Scientist: How can a small protein grip a site where backbone hydrogen-bonding groups, greasy side chains and charges lie together, all needing compensation for the water they lose? The target is allantoicase from Pseudomonadota.

Target: MAQPGEIAKIEVDTAHFKGNYPDRCSIQAAYVTGGTEQSLITQSMFWPVLLPEQKLAMDKQFHFEEPVQKLGAITHIRFNIIPDGGVSRLRLWGRLSDRKA

Starting binder: DEEVEFADGRMRFRAKAGSDFEIELRILPNGFEFEDDDDDDVVEFRLPDRRIRLRLRALDDDDDDEVEVPLRVIYRSKNNGTIILRIEFEAADQ

Predicted complex (target, then binder):
Amino acid sequence: MAQPGEIAKIEVDTAHFKGNYPDRCSIQAAYVTGGTEQSLITQSMFWPVLLPEQKLAMDKQFHFEEPVQKLGAITHIRFNIIPDGGVSRLRLWGRLSDRKA
Amino acid sequence: DEEVEFADGRMRFRAKAGSDFEIELRILPNGFEFEDDDDDDVVEFRLPDRRIRLRLRALDDDDDDEVEVPLRVIYRSKNNGTIILRIEFEAADQ
Repeated sequence: MAQPGEIAKIEVDTAHFKGNYPDRCSIQAAYVTGGTEQSLITQSMFWPVLLPEQKLAMDKQFHFEEPVQKLGAITHIRFNIIPDGGVSRLRLWGRLSDRKA
Repeated sequence: DEEVEFADGRMRFRAKAGSDFEIELRILPNGFEFEDDDDDDVVEFRLPDRRIRLRLRALDDDDDDEVEVPLRVIYRSKNNGTIILRIEFEAADQ
């Protein structure tokens, strides 16, 4: 059985944002086939959590491995910045699977 | 007023099934320019107050088996700070 990519490790980086960084962030993810762009945006609010809310700080790199949820294969992520603010980089590390959900 | 932006891209992605990969999303304030942003392995999206660069790369350096991977980014405007990224790894065999 082939699966698409799985995410295991995440980095969030607030470098360059000292007074305008987000209080927290979270990431949700799902395996989705089909749908319009509008329907995906609405659905994404209810996708399973990949990275629970994490408190951020200014001008810093955050590496997450333990809190990353084991969702299996996914095709979409939703990155949430709470309540607003800037991050300079998001990195996700994973493993490719064969095709097929 | 919110906008939804959609962009398709394709990357050469040199990996076999089971390989580790990295997705890198760089988010730049307006007014800053990358020195060289015509790299074929990077997709850039322009937003009202920032730019987003997306790169997908394999971490396994054994380059004998390349898989072409379509990418799609769905961006929702900044009114609640959400970026949706669609990565269609399984479509590379089409």

Colleague: The binder's second and sixth strands pair with target strands, while its first and fifth contact a target helix. Every structure and every gain, loss or tie here is computed rather than measured. Each trial makes substitutions in the best binder so far, the reference.

Scientist: The first trial takes alanine 15 to serine, glutamate 24 to tryptophan and arginine 86 to asparagine. Ala15 grazes target Leu96, Glu24 forms salt bridges with target Arg89 and Arg91, and Arg86 rests on target His76. How does binding look?

Colleague: Poor; predicted binding deteriorates. Binder Asn86 hydrogen-bonds to target His76, but Trp24 lies against the arginines without offsetting their charge, and binder Ile27 loses a backbone hydrogen bond. The missing salt bridges may contribute.

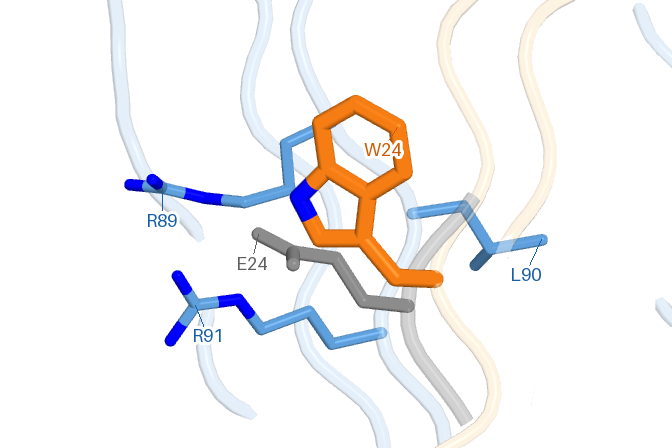
Glutamate 24 to tryptophan beside target Arg89 and Arg91, with the old side chain gray, the new orange and target residues blue. Only one of the repeated predictions is pictured each time, with dashes for its possible hydrogen bonds; the text counts only contacts that most of the models share.

Scientist: Next come proline 29 to valine, arginine 76 to leucine and glutamate 90 to alanine. Only Arg76 has steady contacts, against target Ile41 and near target Arg78. Is affinity enhanced?

Colleague: No, it is predicted to be comparable. Binder Leu76 still covers target Ile41, while Val29 and Ala90 merely brush the target. Removing the like-charge pairing brings no evident benefit.

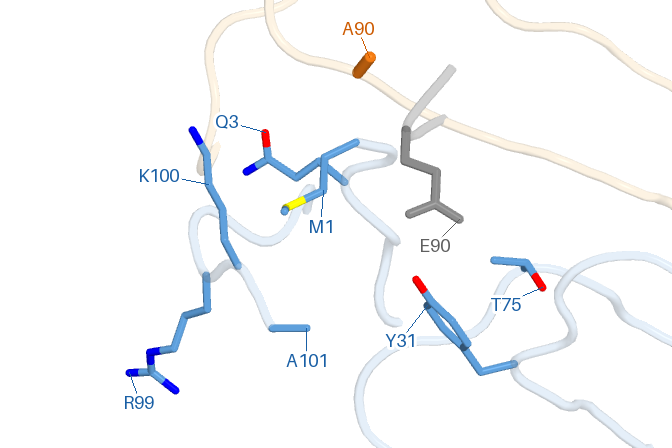
Glutamate 90 to alanine, with target Met1, Gln3 and Thr75.

Scientist: Take aspartate 41 to asparagine, in a loop, and valine 67 to tyrosine, on the fifth strand. Neither old residue steadily touches the target. How does this compare?

Colleague: It is predicted to bind better and becomes the reference. Binder Tyr67 reaches target Gln3 and Leu96, while Asn41 makes no lasting contact. The larger ring plausibly covers hydrophobic surface beyond valine's reach, though neither substitution is tested alone.

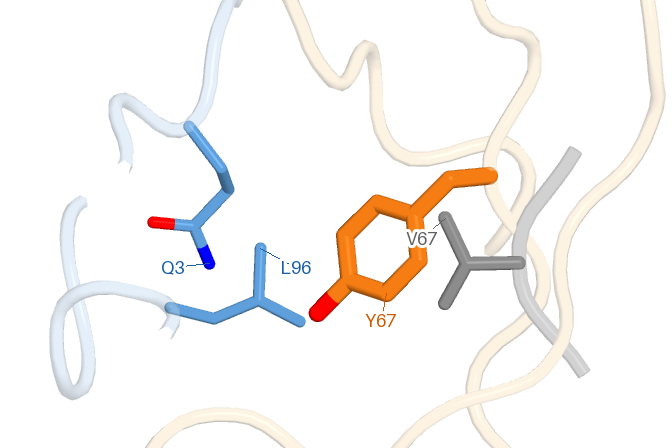
Valine 67 to tyrosine, with target Gln3 and Leu96.

Scientist: On the second strand, Asp20 forms a salt bridge with target Arg95, and Arg26 leans on target Arg89. Classify aspartate 20 to arginine with arginine 26 to glutamate: enhancing, neutral or detrimental?

Colleague: Neutral in the prediction. Binder Arg20 gives up its salt bridge, while Glu26 gains one with target Arg89. They may cancel, or both may matter little.

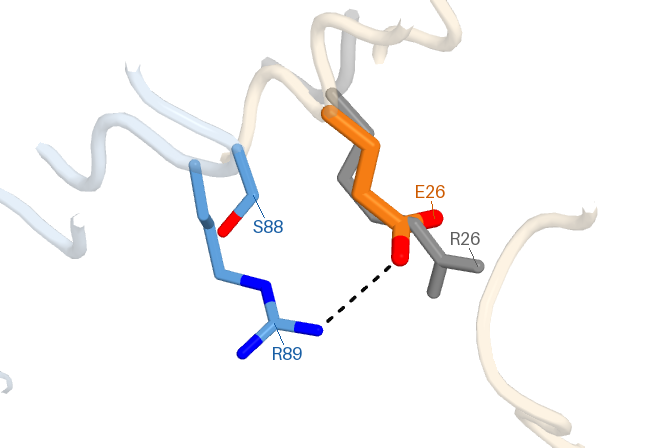
Arginine 26 to glutamate, with target Ser88 and Arg89.

Scientist: Phe6 lies against target Glu37, and the binder's loop residue Asn79 skims target Pro83 and Asp84. Briefly: phenylalanine 6 to valine, asparagine 79 to histidine, and binding?

Colleague: No appreciable predicted effect. Binder Val6 still meets target Glu37, so a ring seems unnecessary there. His79 has no steady partner, and binder Arg72 loses its salt bridge to that glutamate at no apparent cost.

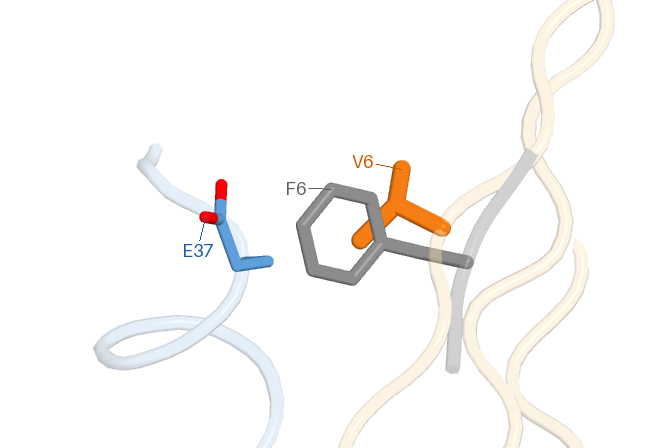
Phenylalanine 6 to valine, with target Glu37.

Scientist: Ser19 pairs its backbone with target Leu96, and the sixth strand's Phe89 sits against target Gln3 and Leu96. Would serine 19 to aspartate with phenylalanine 89 to tyrosine disrupt binding?

Colleague: Yes, modelled binding weakens. Both keep their contacts, and Tyr89 adds target Pro4, but binder Tyr67 leaves target Leu96. Perhaps the hydroxyl unsettles that cluster, although aspartate also suits strands poorly.

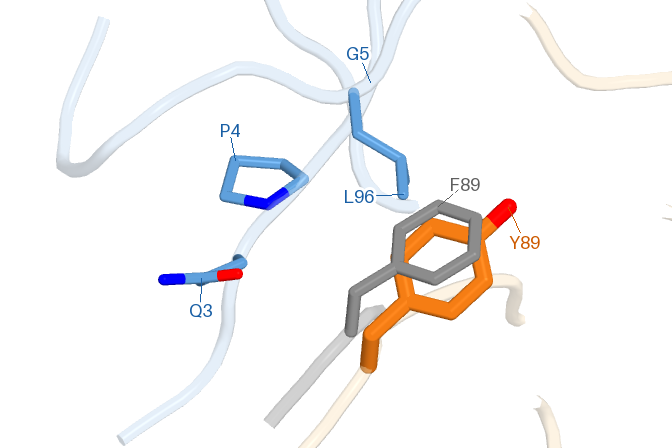
Phenylalanine 89 to tyrosine, with target Gln3, Pro4 and Leu96.

Scientist: How do phenylalanine 6 to tyrosine and glutamate 88 to asparagine look? The old residues contact target Glu37 and Thr75, respectively.

Colleague: Unremarkable, with predicted binding about unchanged. Binder Tyr6 adds target Ile41 and a hydrogen bond to target Gln38, while Asn88 stays on target Thr75. An exposed hydrogen bond may merely replace one with water.

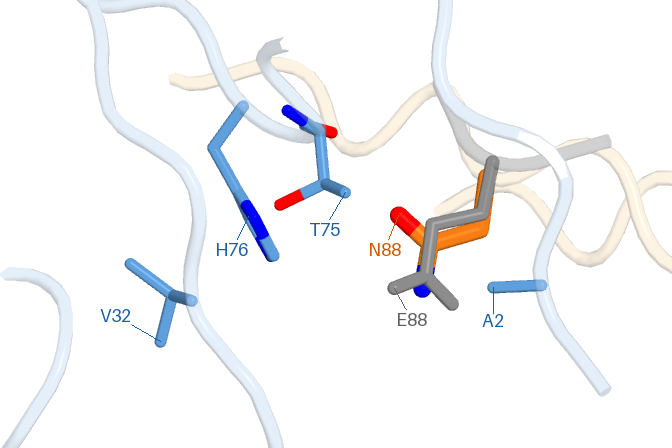
Glutamate 88 to asparagine, with target Thr75 and His76.

Scientist: Now glycine 18 to alanine, serine 19 to lysine and isoleucine 74 to leucine. The first two make backbone hydrogen bonds with target Leu96; Ile74 touches the target helix at Glu37, Leu40 and Ile41. Is affinity enhanced?

Colleague: No, predicted affinity is greatly diminished. Binder Lys19 keeps its backbone bond, but Ala18 loses its own, and Leu74 retains only target Glu37. Glycine's flexibility and isoleucine's branching may each suit their spots.

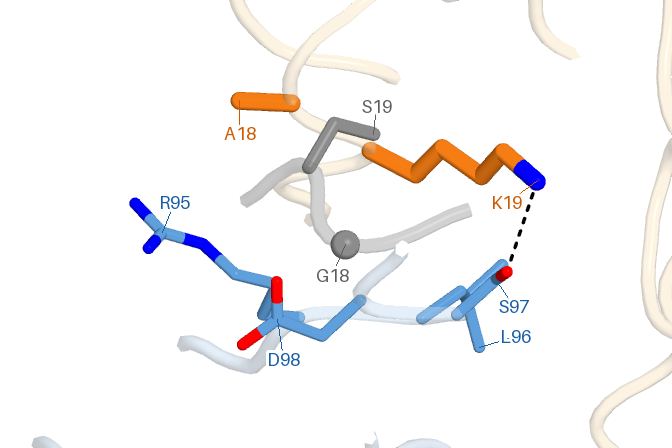
Serine 19 to lysine and glycine 18 to alanine, with target Arg95 and Leu96.

Scientist: Ala15 grazes target Leu96, Glu24 bridges target Arg89 and Arg91, and Ile27 pairs with target Ser88's backbone. Following alanine 15 to serine, glutamate 24 to arginine and isoleucine 27 to leucine, how does the binder compare?

Colleague: It is predicted to bind far worse, with no reliable placement from which to read contacts. Repulsion between binder Arg24 and the target arginines is plausible, but both trials removing Glu24 also carry Ser15.

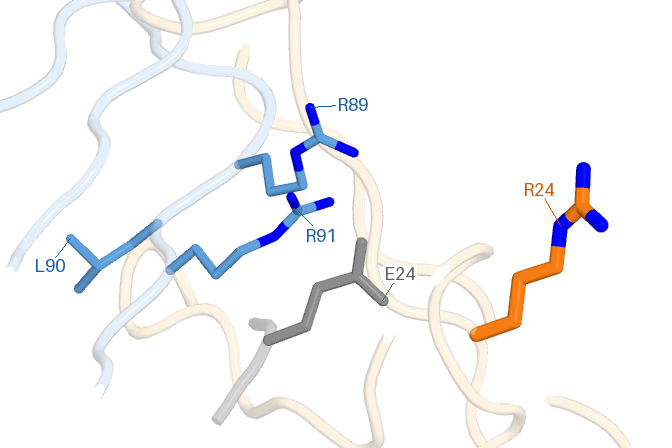
Glutamate 24 to arginine, overlaid on the earlier design's pose, with target Arg89 and Arg91.

Scientist: Classify alanine 15 to glutamate, arginine 72 to serine and leucine 85 to valine. Ala15 borders target Leu96, Arg72 forms a salt bridge with target Glu37, and Leu85 pairs and packs with target Ile77.

Colleague: Detrimental, as modelled. Binder Val85 keeps its contacts, Ser72 loses the helix, and Glu15 puts charge near hydrophobic target Leu96. Since the salt bridge vanishes harmlessly in the fifth trial, its loss may not be the whole explanation.

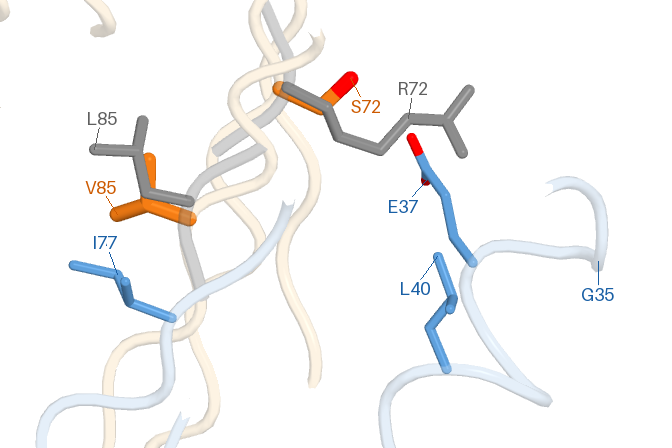
Leucine 85 to valine and arginine 72 to serine, with target Glu37 and Ile77.

Scientist: Briefly: alanine 15 to leucine, leucine 25 to methionine, phenylalanine 89 to lysine, and binding? Ala15 and Phe89 adjoin target Leu96, while Leu25 pairs and packs with target Leu90.

Colleague: They impair predicted binding. Binder Leu15 now presses on target Leu96 and Met25 keeps its contacts, but Lys89 touches only target Ala2, and Tyr67 also loses the leucine. A charged chain probably replaces the aromatic ring poorly.

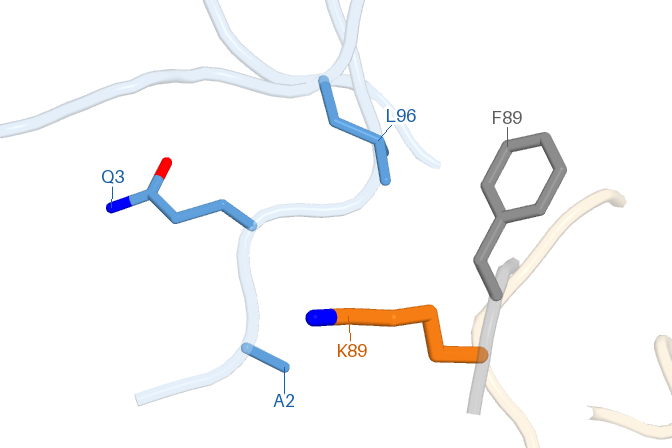
Phenylalanine 89 to lysine, with target Ala2, Gln3 and Leu96.

Scientist: Would arginine 72 to aspartate, isoleucine 84 to threonine and phenylalanine 89 to leucine disrupt binding? Arg72 meets target Glu37; Ile84 nestles among target Ile41, Ser44, Trp47 and Arg78; Phe89 touches target Gln3 and Leu96.

Colleague: Yes, binding is predicted to suffer. Binder Asp72 has no steady partner, Thr84 keeps only target Trp47, and Leu89 only target Leu96. Smaller side chains likely leave hydrophobic surface uncovered.

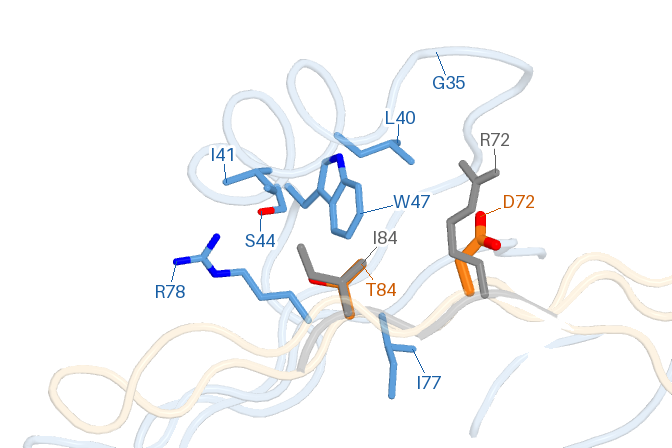
Isoleucine 84 to threonine and arginine 72 to aspartate, with target Ile41, Trp47 and Arg78.

Scientist: Phe21 spans target Gly5, Ile7 and Gly94 through Leu96. Ile83 pairs with target Phe79's backbone, and Glu90 brushes the target's amino terminus. How do phenylalanine 21 to alanine, isoleucine 83 to glycine and glutamate 90 to glutamine look?

Colleague: Very poor; predicted binding deteriorates sharply, and the binder has no dependable position. Losing the ring probably leaves a cavity, while glycine may loosen the sixth strand. Their shares cannot be separated.

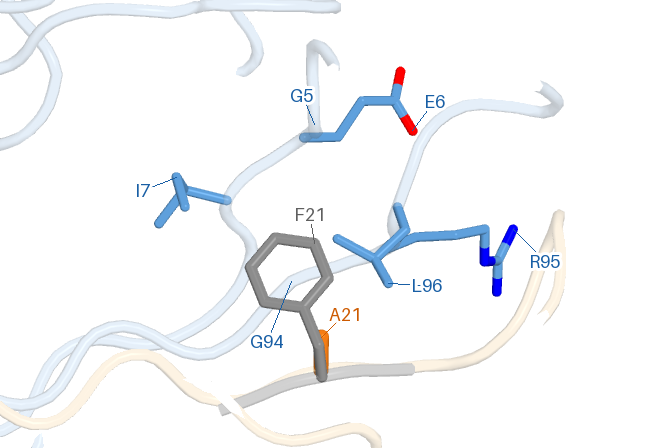
Phenylalanine 21 to alanine, with target Gly5, Ile7, Gly94 and Leu96.

Scientist: Glu22 forms a salt bridge with target Arg91 and lies on target Trp93. Binder Asp63 sits in a loop without steady contact, and Ala91 skims target Met1. Do glutamate 22 to arginine, aspartate 63 to alanine and alanine 91 to proline enhance affinity?

Colleague: Yes, predicted affinity is enhanced, and this becomes the reference. Binder Arg22 stays on target Trp93 despite the like charge nearby, Ala63 and Pro91 add no contacts, and Glu24 loses its bridge to target Arg89. Arginine can interact favorably with aromatic rings, but the contacts leave the gain unexplained.

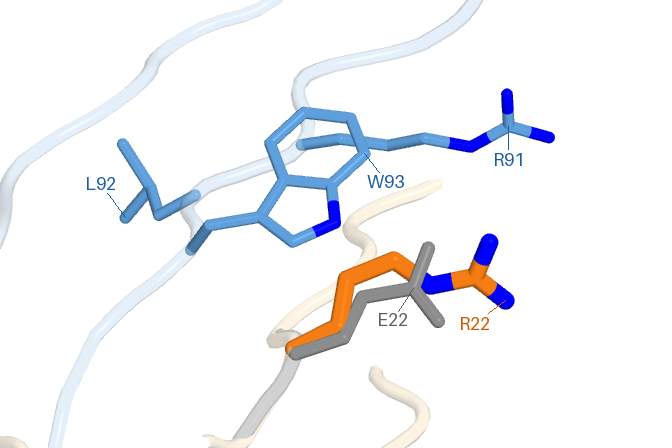
Glutamate 22 to arginine, with target Arg91 and Trp93.

Scientist: Asp20 bridges to target Arg95, Thr82 rests on target Arg78, and Glu90 touches target Ala2. Following aspartate 20 to arginine, threonine 82 to valine and glutamate 90 to lysine, how does the binder compare?

Colleague: It is predicted to bind better, so all three carry forward. Binder Arg20 lies along target Arg95, Val82 stays on target Arg78, Lys90 grazes target Met1, and Val4 gains helix contacts. Valine may suit the arginine's hydrocarbon stem. Arg20 also appears in a neutral trial, so its credit is uncertain.

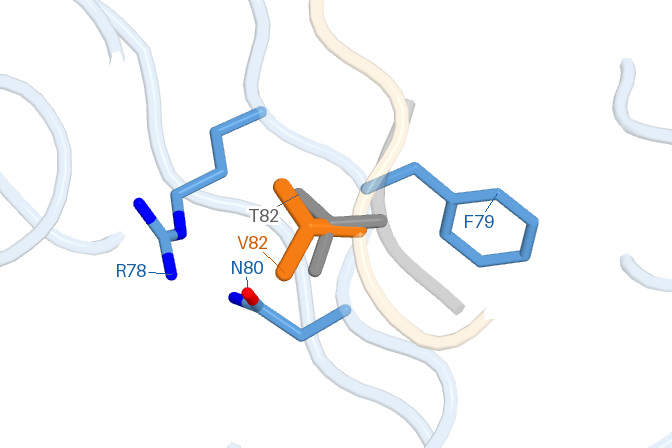
Threonine 82 to valine, with target Arg78, Phe79 and Asn80.

Scientist: Classify leucine 59 to isoleucine with arginine 76 to lysine. Leu59, in a loop, just reaches target Trp93; Arg76 covers target Ile41.

Colleague: Detrimental to predicted binding. Binder Ile59 settles against target Trp93, but Lys76 nearly leaves target Ile41, and Val4 loses helix contacts. Since leucine at 76 keeps that packing and is tolerated, coverage may matter more than charge.

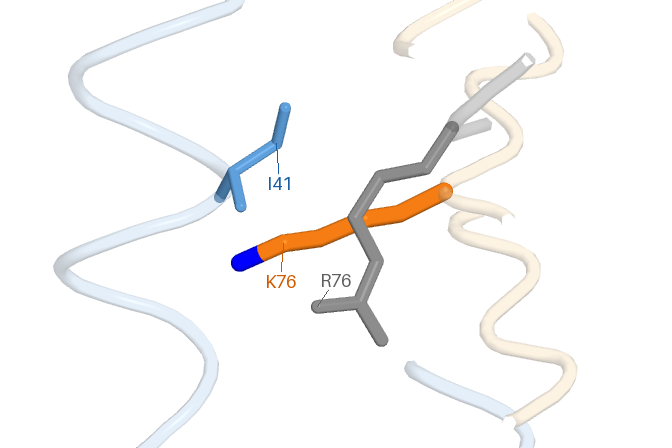
Arginine 76 to lysine, with target Ile41.

Scientist: Arg26 leans on target Arg89, while the fourth strand's Arg51 has no steady contact. Briefly: arginine 26 to glutamate, arginine 51 to asparagine, and binding?

Colleague: Essentially no predicted effect. Binder Glu26 again forms a salt bridge with target Arg89 without a net gain, while Asn51 stays clear and some helix contacts fade.

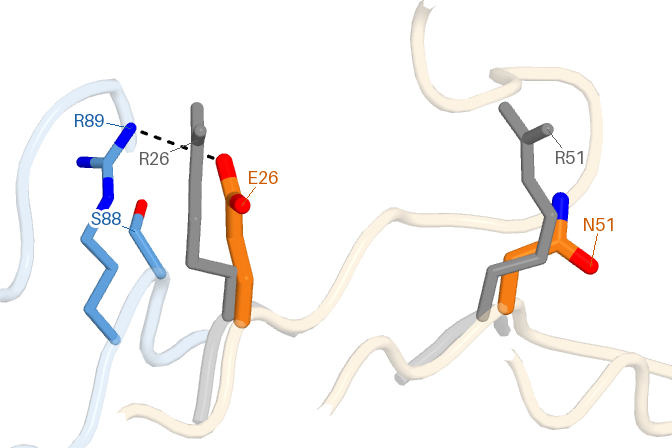
Arginine 26 to glutamate and arginine 51 to asparagine, with target Ser88 and Arg89.

Scientist: Which design is best overall?

Colleague: The fifteenth trial's, which also inherits the substitutions of the third and fourteenth. It is predicted to bind far better than the start, with a confidently modelled interface.

Final binder: DEEVEFADGRMRFRAKAGSRFRIELRILPNGFEFEDDDDDNVVEFRLPDRRIRLRLRALDDDADDEYEVPLRVIYRSKNNGVIILRIEFKPADQ

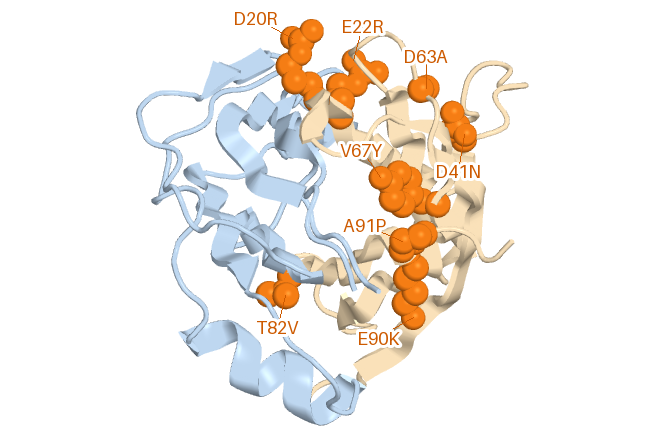
The final complex, with the target pale blue, the binder pale orange and side chains differing from the start as orange spheres.

Scientist: What does this target want from a binder?

Colleague: The predictions favor backbone pairing along binder positions 18 to 27 and 81 to 87, supported by hydrophobic packing. That means aromatic Phe21, Tyr67 and Phe89 around target Leu96, and branched Ile74 and Ile84 against the target helix. They also favor keeping flexible Gly18, small Ala15, acidic Glu24 near target Arg91, Arg72 near target Glu37, and a side chain at 76 that covers target Ile41.

Binder positions 6 and 26 look tolerant, and 20 and 22 accept arginine, so matching every charge seems unnecessary. Avoid shrinking the hydrophobic anchors, adding polarity at 84 or 89, putting glycine in the sixth strand, or making 24 positive. Because substitutions always come in groups, each preference remains an inference.